# Reading the interface between a minibinder and FlbD

The target is protein FlbD from Pseudomonadota, possibly a single domain of it.

Target sequence: MPKLCKFTSPGDGKPVYVNPAQVSVVYTHKGEQPDTIIAFRKDFLLGVRESLEETVAILERAAAAPAE

The site centres on the target strand from S24 to H29, with a neighbouring helix that carries L52, V56 and E60 and a further stretch from A39 to K42.

The starting binder has 86 residues: SREKKRELAEFMRERLAKLGLEVEPEEPPGGIGLALRVVFAEKRRFSFDQRIYVRNLSKISVEEIKEILLGIIDSIKEEIEERENQ

In silico complex, binder last:
């Protein structure tokens, strides 16, 4: 089964799919735009419309597997 | 790992203190990863309250995470400077 997380692109509102295993850092600044930034590495960043709290919850829900 | 989390939290605390910011560790969702809350150490004329969530600690090197965090620190510095000039 795919483990992709669905987010919303801030520019066009289209879906973007993210592998939660590749996400290193999530952050946002409380400024003029409440965009959440998903960082995969130094120069690979992705903005999403979801709030920080929503983004982290989506990533962790997808990554949280029951103990086998 | 606990060692990586400690190192990263100290890394952020040292650098953000130079900007007048405190770093408060928080319980990460599901208990995995590192959650940091960044706020002004002393009250300012504007608020700053940001959260940074670091994950994938077993898979990515501390050095690579630090490179990402340095970019975030630069962005924080620019935001504070910009708002202080308003």
């Amino acid at each position: 089964m795919p483990k992709l997380c669905k987010f919303t692109s801030p520019g066009d509102g289209k879906p973007v799919y993210v592998n939660p295993a590749q996400v290193s850092v999530v952050y946002t600044h409380k400024g003029e735009q409440p965009d959440t930034i998903i960082a995969f590495r130094k120069d690979f960043l992705l903005g999403v419309r979801e709030s920080l709290e929503e983004t982290v919850a989506i990533l962790e829900r997808a990554a949280a597997a029951p103990a086998e | 790992s606990r060692e990586k989390k400690r190192e990263l939290a100290e890394f952020m605390r040292e650098r953000l203190a130079k900007l007048g910011l405190e770093v408060e560790p928080e319980e990460p969702p599901g208990g995995i990863g590192l959650a940091l809350r960044v706020v002004f150490a002393e009250k300012r004329r504007f608020s700053f309250d940001q959260r940074i969530y670091v994950r994938n600690l077993s898979k990515i090197s501390v050095e690579e995470i630090k490179e990402i965090l340095l970019g975030i620190i630069d962005s924080i510095k620019e935001e504070i400077e910009e708002r202080e000039n308003q």

Every structure and binding effect described here, however plausible, is computed and not measured. Each round makes replacements in the reference, meaning the best design so far.

## The binder's third strand and second helix

Q: What does I52V/E79K, in the third strand and second helix respectively, do to the starting design?

A: Predicted binding is essentially unchanged, and the start remains the reference. Valine rests on target Y27 as isoleucine does. Binder E79 only grazes target K30 and G31, whereas lysine hydrogen-bonds to target H29 and lies against H29 and E32, for no evident net gain.

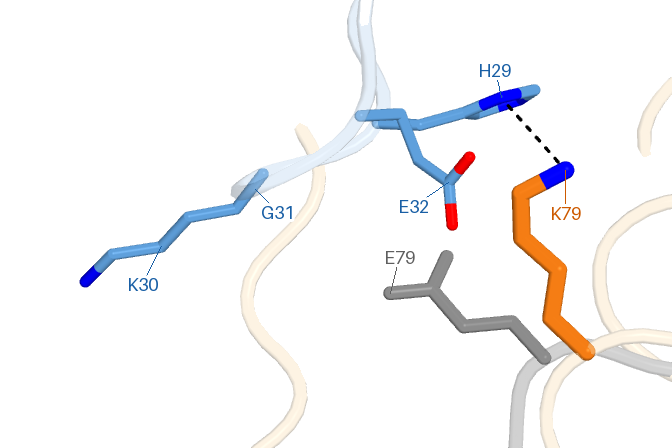
E79K, with the old side chain in gray, the new one in orange, and target H29, K30, G31 and E32 in blue. Throughout, dashed lines are the polar contacts of just the one model drawn; the text goes by what most predictions agree on, which may be fewer bonds.

Q: How does Y53M/I68Q, in the same strand and helix, fare?

A: Predicted affinity is far lower, and the pair is dropped. In the reference, binder Y53 pairs its backbone with target V26, covers V26, V56 and E60, and hydrogen-bonds to E60. Binder I68 sits against target V25, A39 and R41. The variant cannot be placed reliably, so lost packing is only a possible cause.

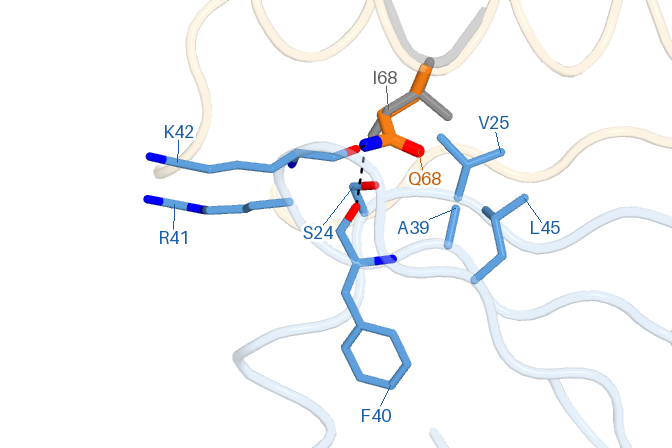
I68Q near target V25, A39 and R41.

Q: What follows from R51Y in the third strand?

A: Predicted binding is reduced, so arginine stays. Both side chains lean on target L52, while binder I68 loses contact with target A39. These small differences do not clearly explain the result.

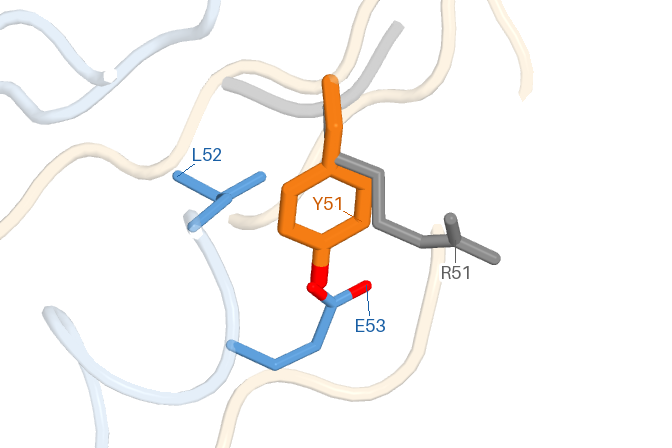
R51Y beside target L52 and E53.

Q: And I76H, in the second helix?

A: This replacement sharply reduces predicted binding and is discarded. Binder I76 has no lasting contact with the target, yet histidine leaves the complex without a dependable arrangement. The isoleucine may support the binder's own fold.

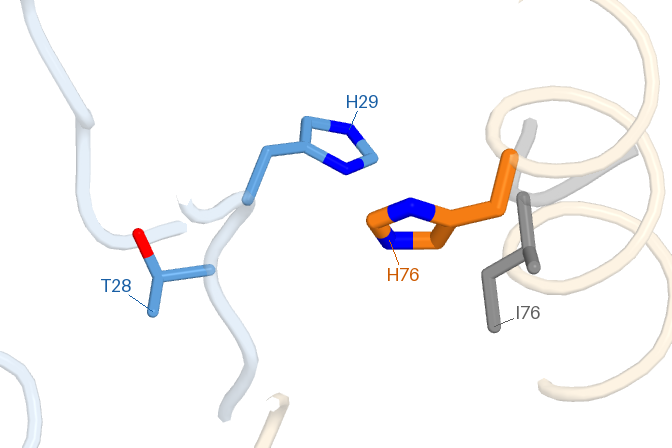
I76H with target T28 and H29.

## The binder's loops and the strand-pairing region

Q: What happens with G30Y, in a binder loop?

A: Predicted affinity is higher, and this design becomes the reference. Glycine makes no steady contact, but tyrosine lies on A57 and E60 of the target helix, probably helping by covering more surface. Elsewhere, binder I60 meets target S24, and binder Y53 stops packing against target V26.

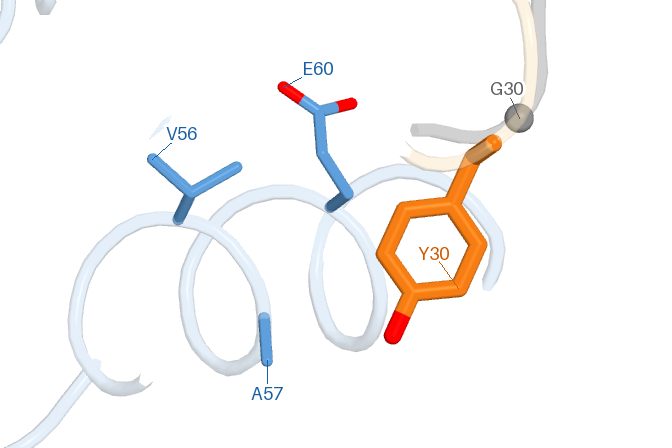
G30Y beside target V56, A57 and E60.

Q: What is the effect of Y53V in the third strand?

A: Predicted binding is reduced, and tyrosine is retained. Valine keeps the backbone bond to target V26 and the contact with V56, but neither touches nor hydrogen-bonds to E60. Binder I60 also leaves target S24. Tyrosine's reach seems to add something that strand pairing alone cannot.

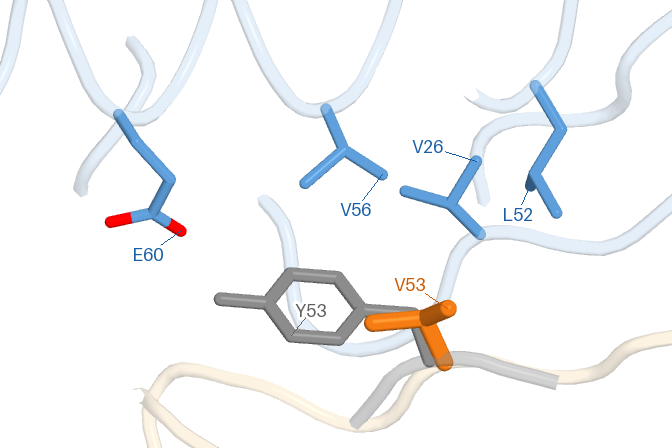
Y53V with target V26, V56 and E60.

Q: How does the design respond to I72Y/R83I, both in the second helix?

A: Its predicted affinity is lower, so the reference stands. Either residue at binder position 72 contacts target Y27, and replacing binder R83 removes a like charge near target K30. However, binder Q50 and N56 lose hydrogen bonds to the target backbone at T28 and V23. The larger ring may shift the fit, though neither replacement is tested alone.

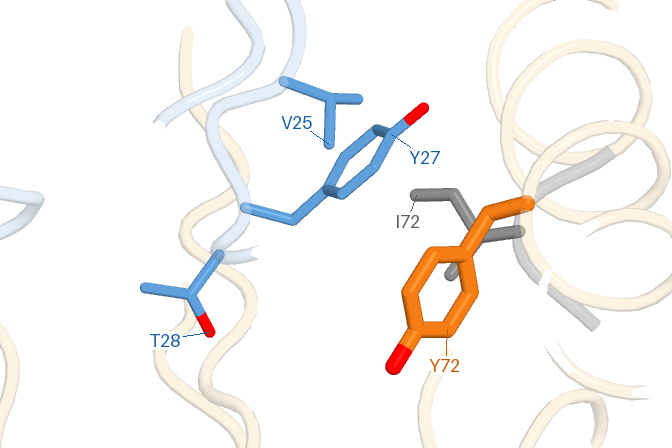
I72Y near target V25, Y27 and T28.

Q: What about Y53H/V54S, neighbours in the third strand?

A: Predicted binding is greatly reduced, and neither is kept. Histidine preserves the pairing with target V26 and contact with V56 but gives up E60. Serine merely brushes target V25, where valine fits closely, and binder R55 loosens its hold on target V23 and S24. Lost packing at both positions plausibly contributes.

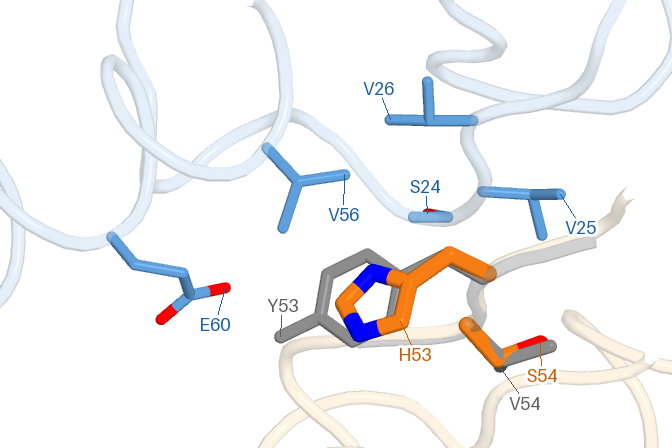
Y53H/V54S with target S24, V25, V26, V56 and E60.

Q: Where does Y30K/I68N, in the loop and second helix, lead?

A: It leads to much lower predicted affinity and is set aside. Lysine touches target E60 but not A57. Asparagine trades isoleucine's contacts with target V25 and R41 for a hydrogen bond to S24, and binder Y53 loses its bond to target E60. The new polar contact apparently fails to offset the losses.

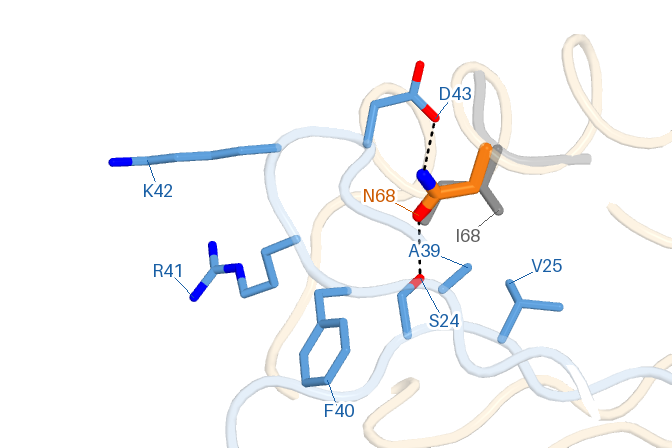
I68N near target S24, V25 and R41.

Q: What results from R55F/I68S, just past the third strand and in the second helix?

A: Predicted binding is strongly reduced, leaving the reference in place. Binder R55 hydrogen-bonds to the target backbone at P20 and V23 and forms a salt bridge with target E60. Phenylalanine loses these, although it contacts target V23, V26, V56, L59 and E60. Serine scarcely reaches target V25 and leaves R41. Either replacement could be responsible.

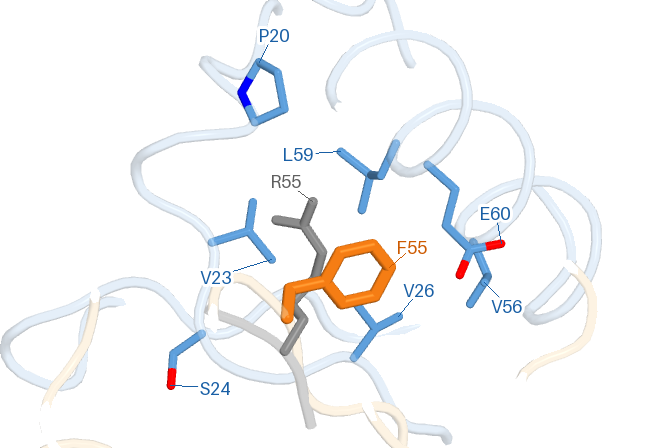
R55F among target P20, V23, V26, L59 and E60.

Q: Does the loop replacement K43P alter anything?

A: Predicted affinity is about the same, and the proline is not carried forward. Neither residue makes a lasting contact with the target, which fits the outcome.

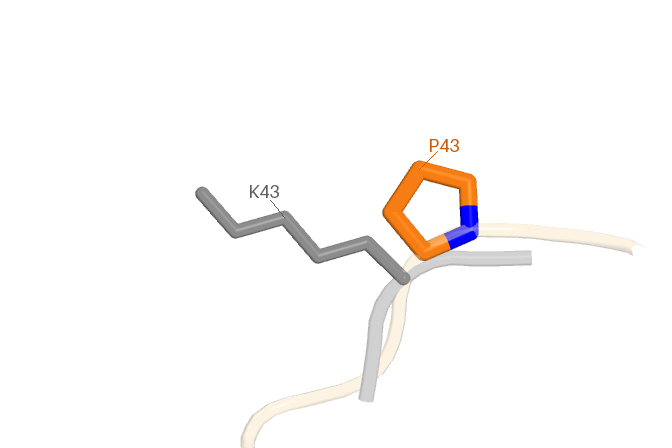
K43P, with no target residue close enough to draw.

Q: How does N56L/I68Q, in the loop after the third strand and in the second helix, compare?

A: Far lower predicted affinity rules it out. Binder N56 hydrogen-bonds to the target backbone at A21 and V23, which a leucine side chain cannot do. Glutamine bonds to the backbone of target F40 but abandons V25 and R41. Binder L69 and I72 gain contact with target V25, seemingly without compensating.

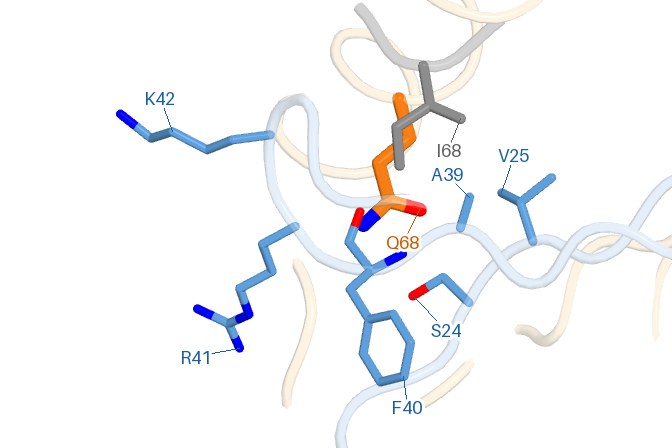
I68Q near target V25, F40 and R41.

Q: What does R55K do in that same loop?

A: Predicted binding is greatly reduced, so arginine remains. Lysine keeps the bonds to target P20 and S24 but loses the bond to V23 and the salt bridge with E60. One interpretation is that it brings a charge against nonpolar target V23 and L59 without enough polar partners.

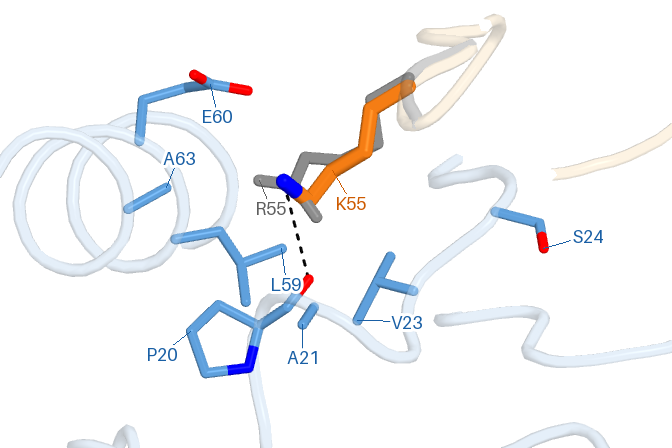
R55K with target P20, V23, S24, L59 and E60.

Q: What comes of V54I/I60T, in the third strand and the following loop?

A: Predicted binding is improved, and both replacements enter the reference. Isoleucine contacts target V25 as valine does, and its extra carbon may fill the space better. Threonine only skims target S24, which binder I60 rests against, and binder N56 loses its bond to target V23. The contacts do not reveal which replacement helps.

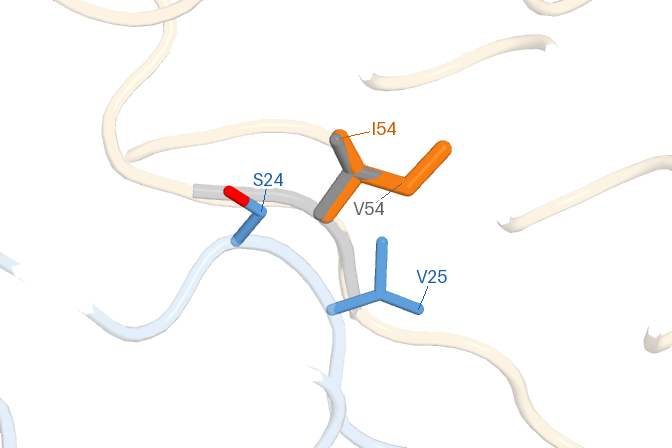
V54I beside target S24 and V25.

Q: And I54H, at the same strand position?

A: Predicted affinity is much lower, and isoleucine stays. No trustworthy placement emerges for the variant. Histidine's polar ring probably suits target V25 poorly, consistent with the earlier design carrying serine here.

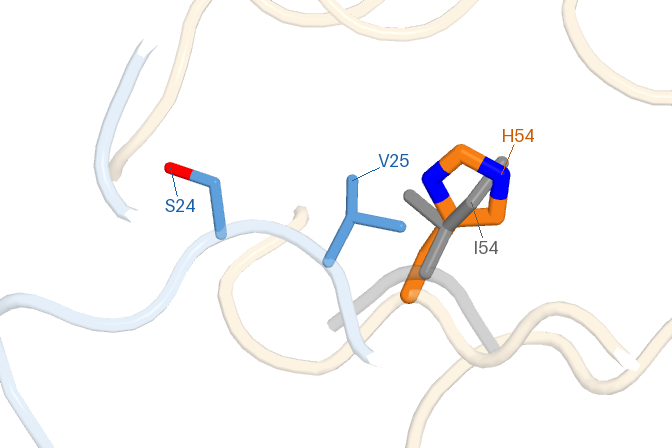
I54H beside target S24 and V25.

## Around the target helix and target Y27

Q: What is the outcome of R55M/S75T, in the loop after the third strand and in the second helix?

A: Predicted binding is roughly unchanged, so the reference holds. Methionine keeps the backbone bond to target S24 and lies against L59 and E60, without arginine's side-chain bonds. Threonine just reaches target H29, where serine has no steady contact, and binder N56 gains contacts with target P20 and A21. The salt bridge thus looks dispensable here, perhaps because methionine, unlike lysine, has no charge to satisfy.

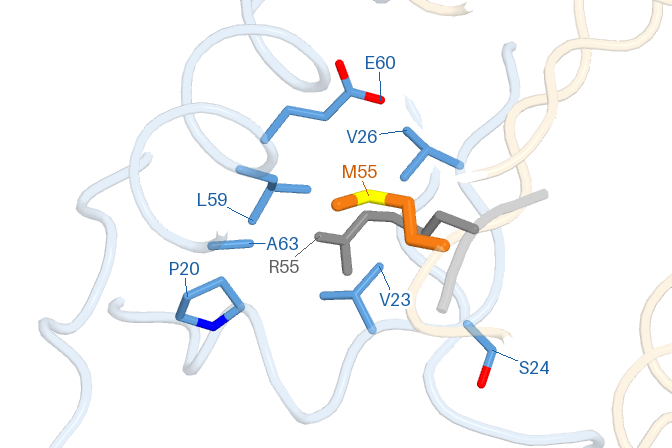
R55M with target S24, L59 and E60.

Q: How does I32P/S75E, in a loop and the second helix, turn out?

A: Higher predicted affinity makes it the new reference. Glutamate, unlike serine, reaches target Y27, resting against it and hydrogen-bonding to it. Proline hardly touches target E60, just like isoleucine, but nearby binder P29 and Y30 gain contacts with target E53 and R61 respectively. The new bond, a stiffer loop or both may account for the gain.

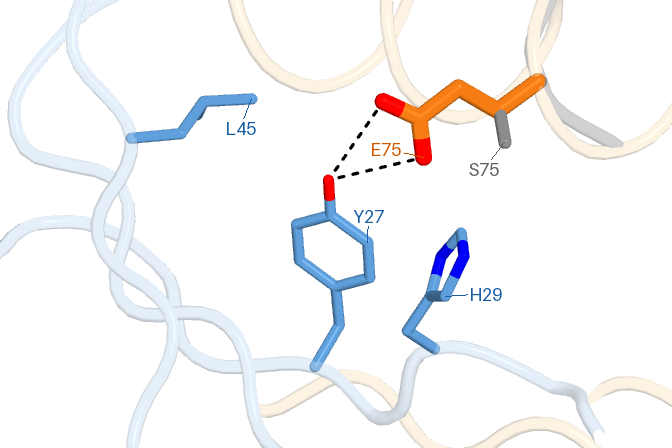
S75E near target Y27, H29 and L45.

Q: What does Y30E/Y53K, in that loop and the third strand, bring?

A: Predicted binding is sharply reduced, and the pair is rejected. Glutamate loses tyrosine's contacts with target A57, E60 and R61, possibly repelled by E60. Lysine keeps the pairing with target V26 and touches L52 and V56 but loses E60. Binder P29 also comes away from the target helix.

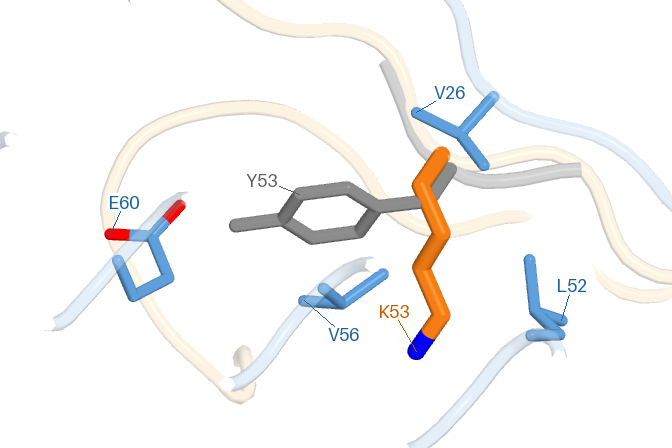
Y53K with target V26, L52, V56 and E60.

## What this surface of FlbD wants

The best design overall carries G30Y/I32P/V54I/I60T/S75E. Its predicted affinity is far higher than that of the start, and its interface is modelled with confidence.

Final sequence: SREKKRELAEFMRERLAKLGLEVEPEEPPYGPGLALRVVFAEKRRFSFDQRIYIRNLSKTSVEEIKEILLGIIDEIKEEIEERENQ

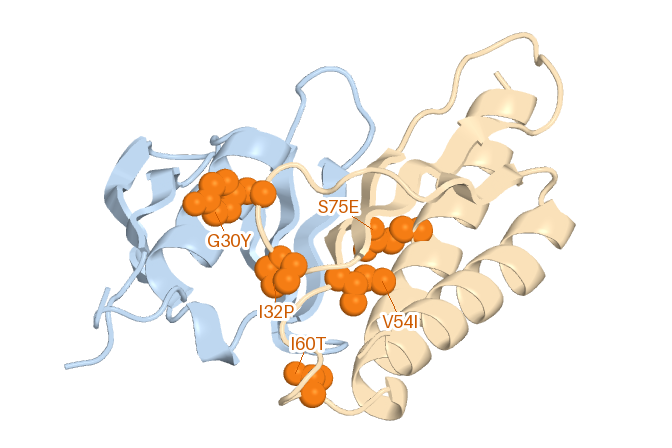
The final complex, with the target in pale blue, the binder in pale orange, and side chains that differ from the start as orange spheres.

The predictions favor a binder backbone that pairs with target S24, V26 and T28, with side chains covering the surfaces on either side. Toward the target helix, they favor tyrosine at binder positions 30 and 53, each supported by a single replacement. Around target V25, they favor branched nonpolar residues at binder positions 54 and 68, although position 68 is only ever changed alongside another. Target Y27 is served by binder I52 and I72, with E75 supplying a hydrogen bond.

In the loop after the binder's third strand, R55 and N56 bond to the target backbone. Methionine appears tolerable at position 55, at least together with S75T.

The predictions argue against lysine at binder position 55, tyrosine at 51, polar residues at 54 or 68, and giving up the tyrosines at 30 and 53. They also favor keeping binder I76, which appears to matter even without a steady contact with the target.